Fitting a helical minibinder to a small CPxCG-related zinc finger protein

The chemical problem at this site was one of mixed character. The target, a small CPxCG-related zinc finger protein, presented strands bearing isoleucine, leucine and valine alongside a glutamate, with arginines and serines in the adjoining loops. Any partner on such a surface has to weigh covering nonpolar side chains against the cost of taking water away from polar ones.

The target sequence was: MNDCDECRDIVQGQAGAQGHARLISLGDVRSLAVVKGRARQEAFVCSTCAAEWDYIHATRGERAGWFRQ

The starting minibinder, 81 residues long, was: GREASLRRFIRALRRAHVRQAMRATGMSERAVEAVWDDVVARHWREFRHRALTSGSMHDALARIHARVARLFDRELRRRNQ

Computed backbone of the complex, before any changes:
Amino acid sequence: MNDCDECRDIVQGQAGAQGHARLISLGDVRSLAVVKGRARQEAFVCSTCAAEWDYIHATRGERAGWFRQ
Amino acid sequence: GREASLRRFIRALRRAHVRQAMRATGMSERAVEAVWDDVVARHWREFRHRALTSGSMHDALARIHARVARLFDRELRRRNQ
């Protein structure tokens, strides 16, 4: 397990939960399914440990928040 | 060290940008990966130098990301005309 402490502290699956300052946004990562009205998804990579994260901005109360890839 | 961290970071970026590019261009995974790998190889000394000499690894990686994304996007457009 190579995630840094800050990544391990991210609360997953909770809308509005904070990330941390070392996450670098890769921008919106949209699939056709996401674009067709599900959720906006933004990808991140941690500059400390290279962990990959998605943040999902749910639009209809489906899964939202941080998800480790 | 810093070079190992840069390599891990570039590997993570590769996964994300290859997926985005395949959807945007319709190119095969292999073709897109070849473009990414070529861009990284051509500019590796610049990226390595920036990572090794920066006062902030976070800032260096953010700048490297912006640079490689721009170079990758430009090369994809050039090859797709």

Every structure and every verdict on binding here came from computed models of the complex, and none was measured. Each mutant was compared with the parent, meaning the best design up to that point. Edited residues always belonged to the binder.

1. The first edit was Leu13 to Asn, in helix 1. The starting design had no reliable placement on the target, so the leucine had no assignable contacts. With this edit present, the binder's hold was predicted to loosen. The mutant could not be placed either, so contacts offered no explanation, and Leu13 stayed.

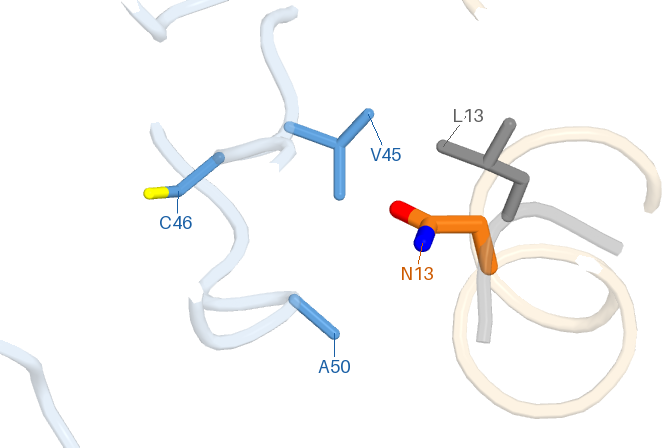
Leu13 to Asn near target Val45, Cys46 and Ala50, with the parent overlaid on the mutant's pose, the old side chain gray, the new one orange and target residues blue. In every panel, a dashed line is a polar contact in that particular model; some don't hold up in repeat predictions, and the text doesn't count them.

2. Next came His58 to Glu, in helix 3, where the old contacts were likewise unknown. I'd call this a predicted loser for binding. The placement remained too uncertain to show why an acid fared worse, and the histidine was kept.

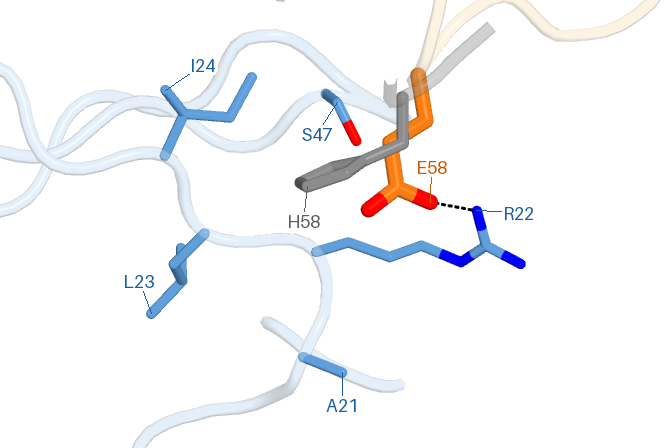
His58 to Glu, with target Arg22, Ile24 and Ser47.

3. Gln20 to Tyr replaced a helix 1 amide, its partners also unknown, with an aromatic ring. Edited this way, the binder was expected to bind far more strongly. It now settled on the target with Tyr20 against target Val29, the broad ring probably supplying a nonpolar anchor that the starting design lacked. This mutant became the parent.

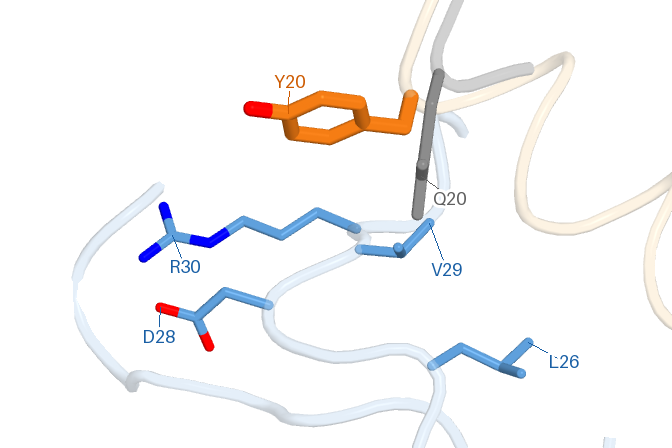
Gln20 to Tyr, with target Leu26, Asp28, Val29 and Arg30.

4. Phe9 to Leu came with Met22 to Asp, both in helix 1. Phe9 had rested on target Ile24 and Val45, while Met22 had no lasting contact. The computed call on binding was strongly unfavorable. No dependable pose remained. Leucine may have been too small to cover that hydrophobic pair, although aspartate, a poor helix former, could also have hurt.

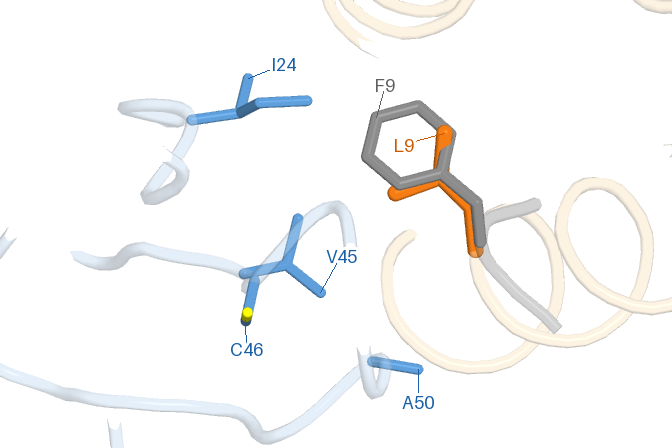
Phe9 to Leu, with target Ile24, Val45, Cys46 and Ala50.

5. Phe9 to Arg was paired with Arg23 to Asp. The ring had covered target Ile24 and Val45, and Arg23, further along helix 1, had sat near the like charge of target Arg30. Given these edits, the modelled grip loosened greatly. The binder lost its defined position. Any relief of repulsion was probably outweighed by putting a charge on a nonpolar patch, though the two effects were not separated.

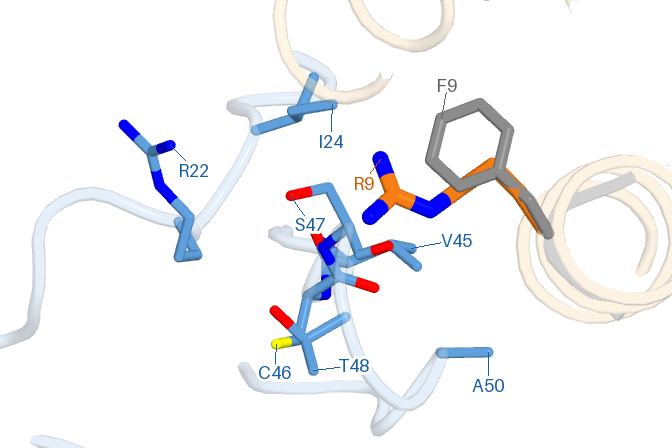
Phe9 to Arg, overlaid on the parent's pose, with target Ile24, Val45 and their neighbours.

6. Arg8 to Glu and Arg15 to Met removed two positive charges from helix 1. Arg8 had grazed target Ala50, and Arg15 had formed a salt bridge with target Glu52. I'd rate the pair a heavy loser in predicted binding. The binder shifted pose, and neither new residue kept a contact. Losing the bridge was a plausible cause, perhaps compounded by the charge reversal at position 8.

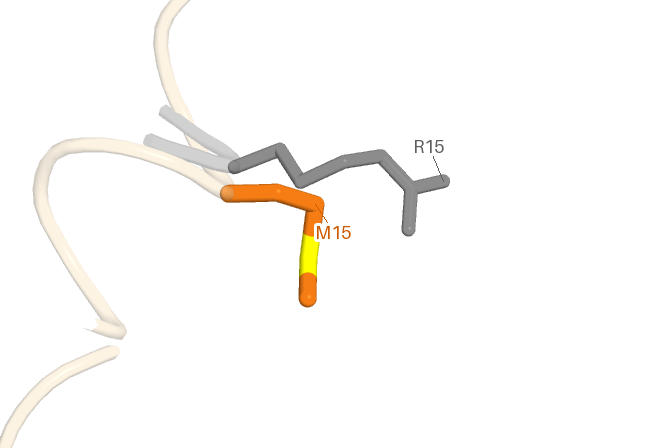
Arg15 to Met, with the parent overlaid on the mutant's pose and no target residue near enough to draw.

7. Ala12 to Asn, in helix 1, accompanied His58 to Trp. Ala12 had nestled against target Val45 and Glu52; His58 had touched target Arg22, Ile24 and Ser47, hydrogen bonding to the serine. So edited, the binder was predicted to bind far less strongly. In an altered pose, Asn12 only brushed target Ala50, while Trp58 lay against target Arg22 and Thr48 and hydrogen bonded to that arginine's backbone. Either larger side chain may have outgrown its original space.

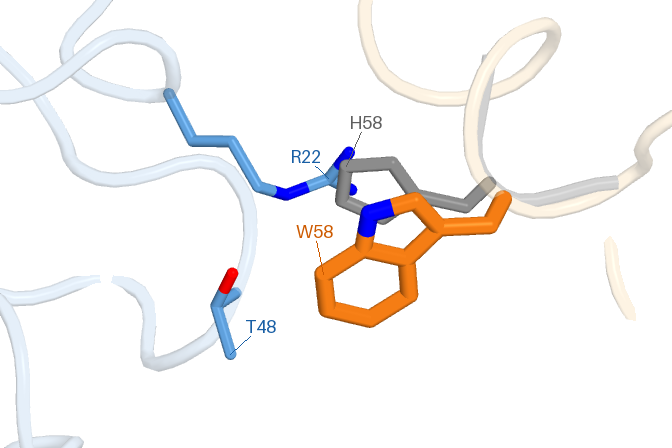
His58 to Trp, with the parent overlaid on the mutant's pose, beside target Arg22 and Thr48.

8. Met22 to Leu was combined with Ala62 to Leu. Met22 had no regular partner, and Ala62, in helix 3, had touched target Ile24. Evaluated for binding, the pair drew a neutral prediction, and the parent stood. Leu22 stayed out of contact and Leu62 met the same isoleucine, suggesting room for bulk but little more surface to cover.

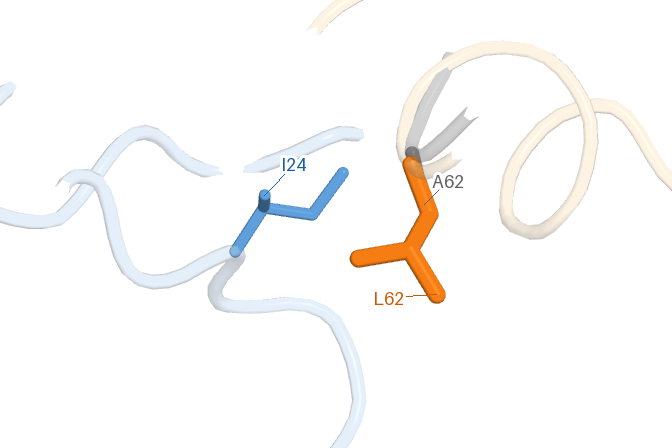
Ala62 to Leu, with target Ile24.

9. Ala12 to Tyr and Arg23 to Trp added two aromatic side chains. The alanine had fitted against target Val45 and Glu52, and the arginine had been near target Arg30. With both edits present, the hold was expected to weaken sharply. No convincing placement emerged. Tyrosine probably crowded the close approach at position 12, but the tryptophan could not be cleared of blame.

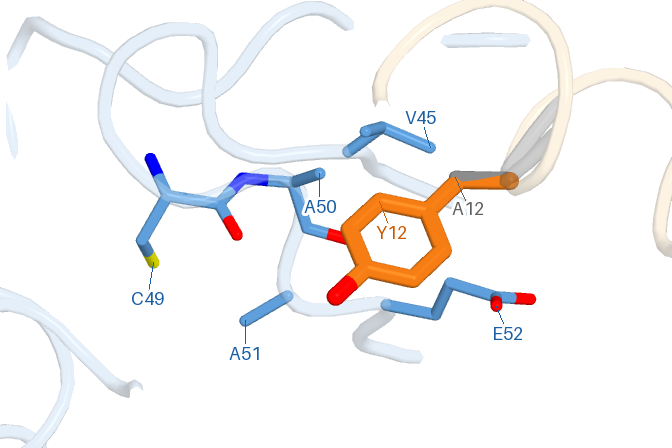
Ala12 to Tyr, overlaid on the parent's pose, with target Val45, Ala50 and Glu52.

10. Phe9 to Val and Tyr20 to Asp replaced two rings, the first lying on target Ile24 and Val45, the second on target Val29. I'd call this a big loser for modelled binding. The pose became uncertain, probably because helix 1 gave up nonpolar cover at two separate places.

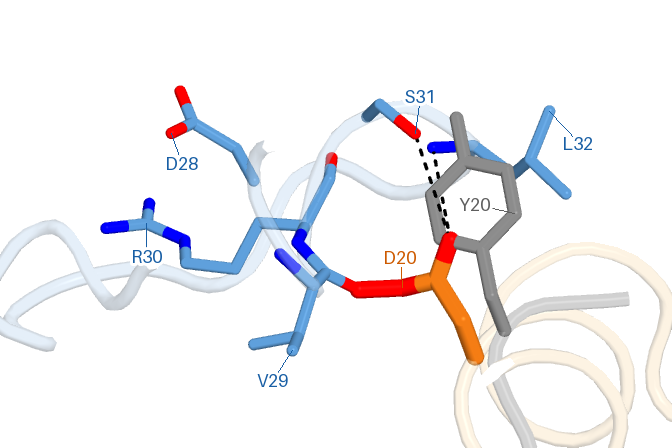
Tyr20 to Asp, with the target loop from Asp28 to Leu32.

11. Arg19 to Glu and Tyr20 to Glu put adjacent acids into helix 1. Arg19 had made no persistent contact, whereas Tyr20 had covered target Val29. With these edits, the binder was predicted to bind much more weakly. It found no settled position. Glutamate was presumably a poor partner for the valine, and nearby target Asp28 may have repelled the added charge.

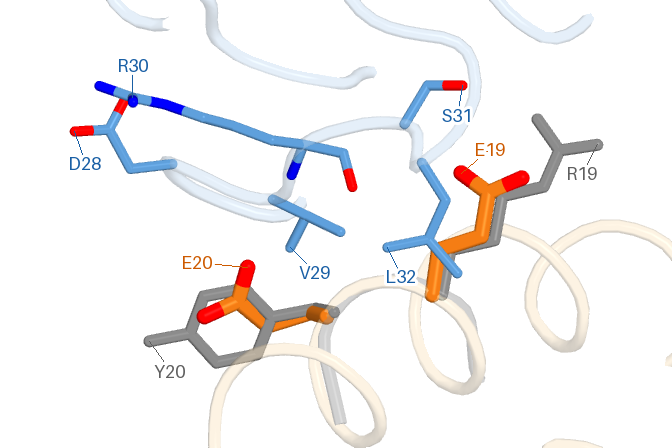
Arg19 to Glu and Tyr20 to Glu, overlaid on the parent's pose, with target Asp28 through Leu32.

12. Ala16 to His, in helix 1, came with Tyr20 to Gln. Ala16 had scarcely reached target Leu26, and Tyr20 had leaned on target Val29. The computed verdict on binding was favorable. His16 packed against target Leu26 and Ala43, while Gln20 kept the valine contact and hydrogen bonded to the backbone of target Arg30. Binder Arg23 and Ala24 also came to rest on that arginine. Since only His16 distinguished this mutant from the starting design, its longer reach probably seated the helix where glutamine could be useful. This became the parent.

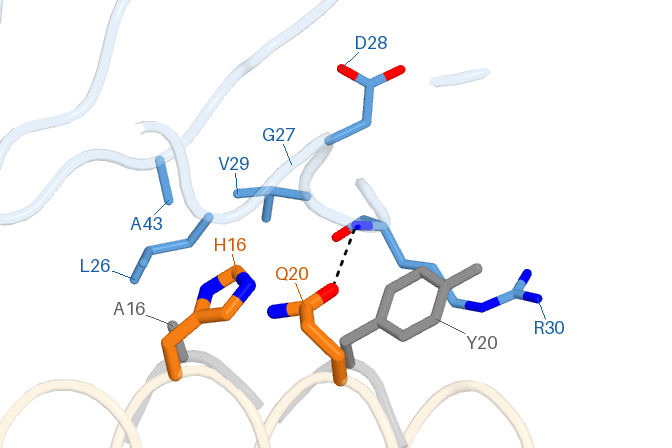
Ala16 to His and Tyr20 to Gln, with target Leu26, Val29, Arg30 and Ala43.

13. Ala21 to Gly was joined by Arg23 to Ile, both in helix 1. Ala21 had no consistent partner; Arg23 had lain against target Arg30 and hydrogen bonded to its backbone. Provided both edits were present, the predicted hold tightened. Ile23 met target Ser31 and Leu32, and Gly21 remained out of contact. Binder Ala12 gained target Ala50, binder Leu13 gained target Val45, and binder Arg15 hydrogen bonded to target Gln69, although binder Ala24 left target Arg30. A nonpolar group may have suited this loop better than another positive charge, but the glycine's share was unresolved. Both edits were carried forward.

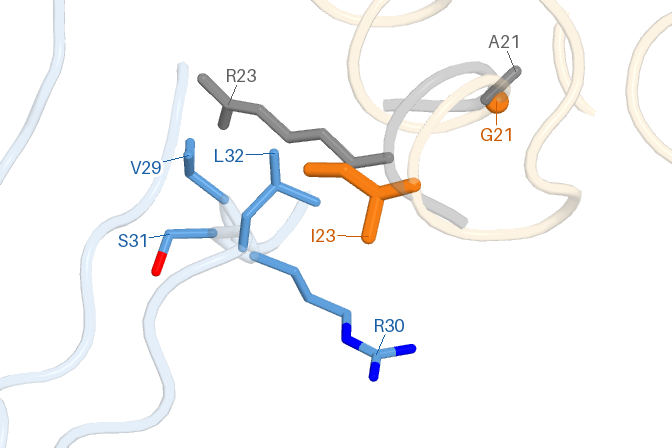
Arg23 to Ile and Ala21 to Gly, with target Val29, Arg30, Ser31 and Leu32.

14. Leu61 to Tyr altered a helix 3 residue that had touched target Ser47. I'd call it neutral for predicted binding. The tyrosine met the same serine, its ring and hydroxyl apparently adding little, and the parent kept leucine.

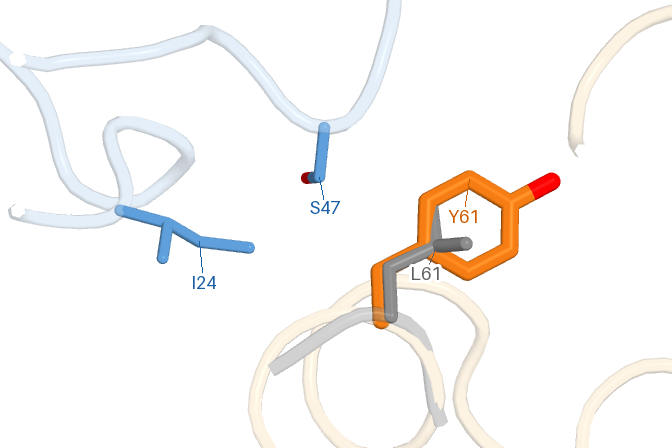
Leu61 to Tyr, with target Ile24 and Ser47.

15. Arg8 to Ile was made together with His16 to Val. Arg8 had skimmed target Ala50. His16 had contacted target Leu26, Val29 and Ala43, with a hydrogen bond to the leucine's backbone. Thus edited, the binder was expected to bind far less tightly. It could no longer be placed reliably. Valine's shorter reach and lack of a hydrogen-bonding side chain offered a likely reason, though a contribution from position 8 remained possible.

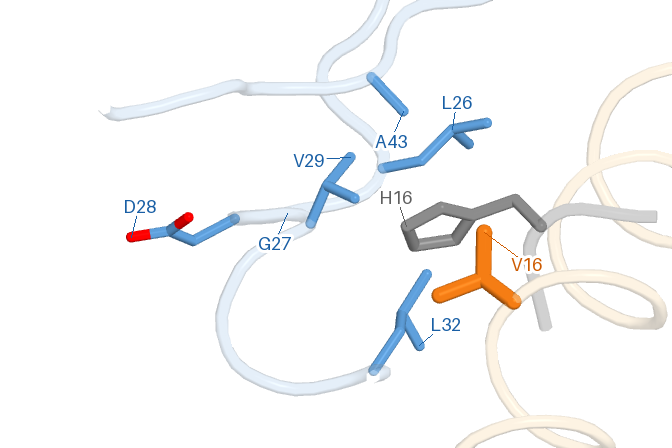
His16 to Val, with target Leu26, Val29, Ala43 and their neighbours.

16. Leu61 to Phe returned to the leucine resting on target Ser47. Its effect on binding was computed, and the call was neutral. Phenylalanine kept that contact, as tyrosine had, suggesting a tolerant position. The parent was unchanged.

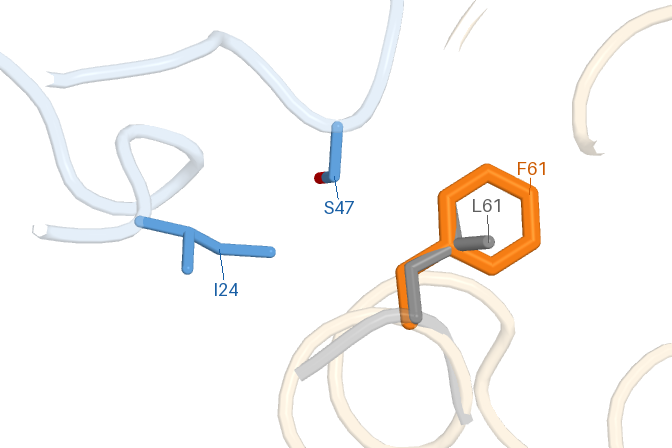
Leu61 to Phe, with target Ile24 and Ser47.

17. Leu13 to Phe was paired with His58 to Arg. Leu13 had lain on target Leu26 and Val45, and His58 on target Arg22, Ile24 and Ser47, with its hydrogen bond to the serine. With these edits in place, the modelled hold loosened. Phe13 kept the same partners. Arg58 still touched target Arg22 and Ser47 and bonded to the backbone of target Ala21, but lost the isoleucine and the serine hydrogen bond. Binder Phe9 traded target Ile24 for Cys46, binder Ala12 lost target Val45 and Ala50, and binder Arg8 engaged target Ala50 and the Cys49 backbone. The new contacts apparently did not repay the lost hydrophobic packing, and neither edit was kept.

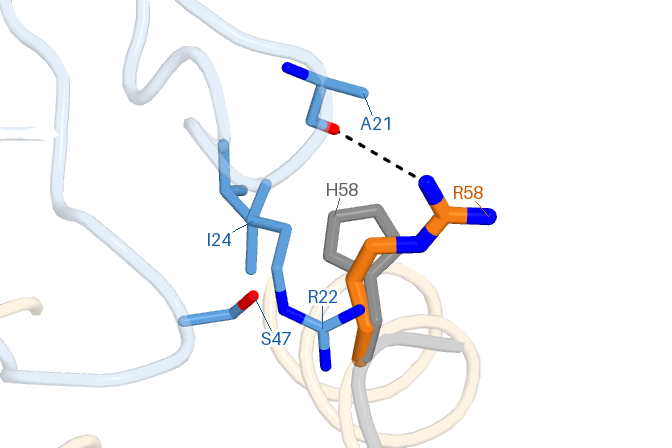
His58 to Arg, with target Ala21, Arg22, Ile24 and Ser47.

The best design overall was mutant 13, which differed from the start by Ala16 to His, Ala21 to Gly and Arg23 to Ile. It had a confidently modelled interface and was predicted to bind far better than the starting design.

Its sequence was: GREASLRRFIRALRRHHVRQGMIATGMSERAVEAVWDDVVARHWREFRHRALTSGSMHDALARIHARVARLFDRELRRRNQ

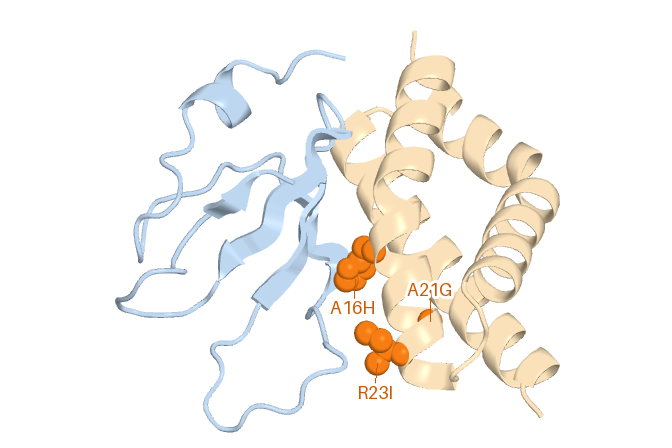
The whole final complex, with the target pale blue, the binder pale orange and the side chains that differ from the start as orange spheres.

What did this target want from a binder? The predictions favored nonpolar cover for target Ile24, Leu26 and Val45, supplied from helix 1 by an aromatic Phe9, a small Ala12 and an aliphatic Leu13. Around these, they favored side chains that both packed and made polar bonds: binder His16 and Gln20 reaching the target backbone, binder Arg15 pairing with target Glu52 and Gln69, and binder His58 bonding to target Ser47. Tyrosine served at position 20 when position 16 was alanine. Binder Ile23, introduced alongside Gly21, extended the interface to target Leu32. In helix 3, His65 touched target Leu26 but was never varied, and positions 61 and 62 accepted larger residues without predicted gain.

With the caution that most edits came in pairs, the predictions argued against shrinking or charging binder position 9, enlarging 12, putting asparagine at 13, giving up the salt bridge at 15, placing an acid at 20, or replacing the histidines at 16 and 58.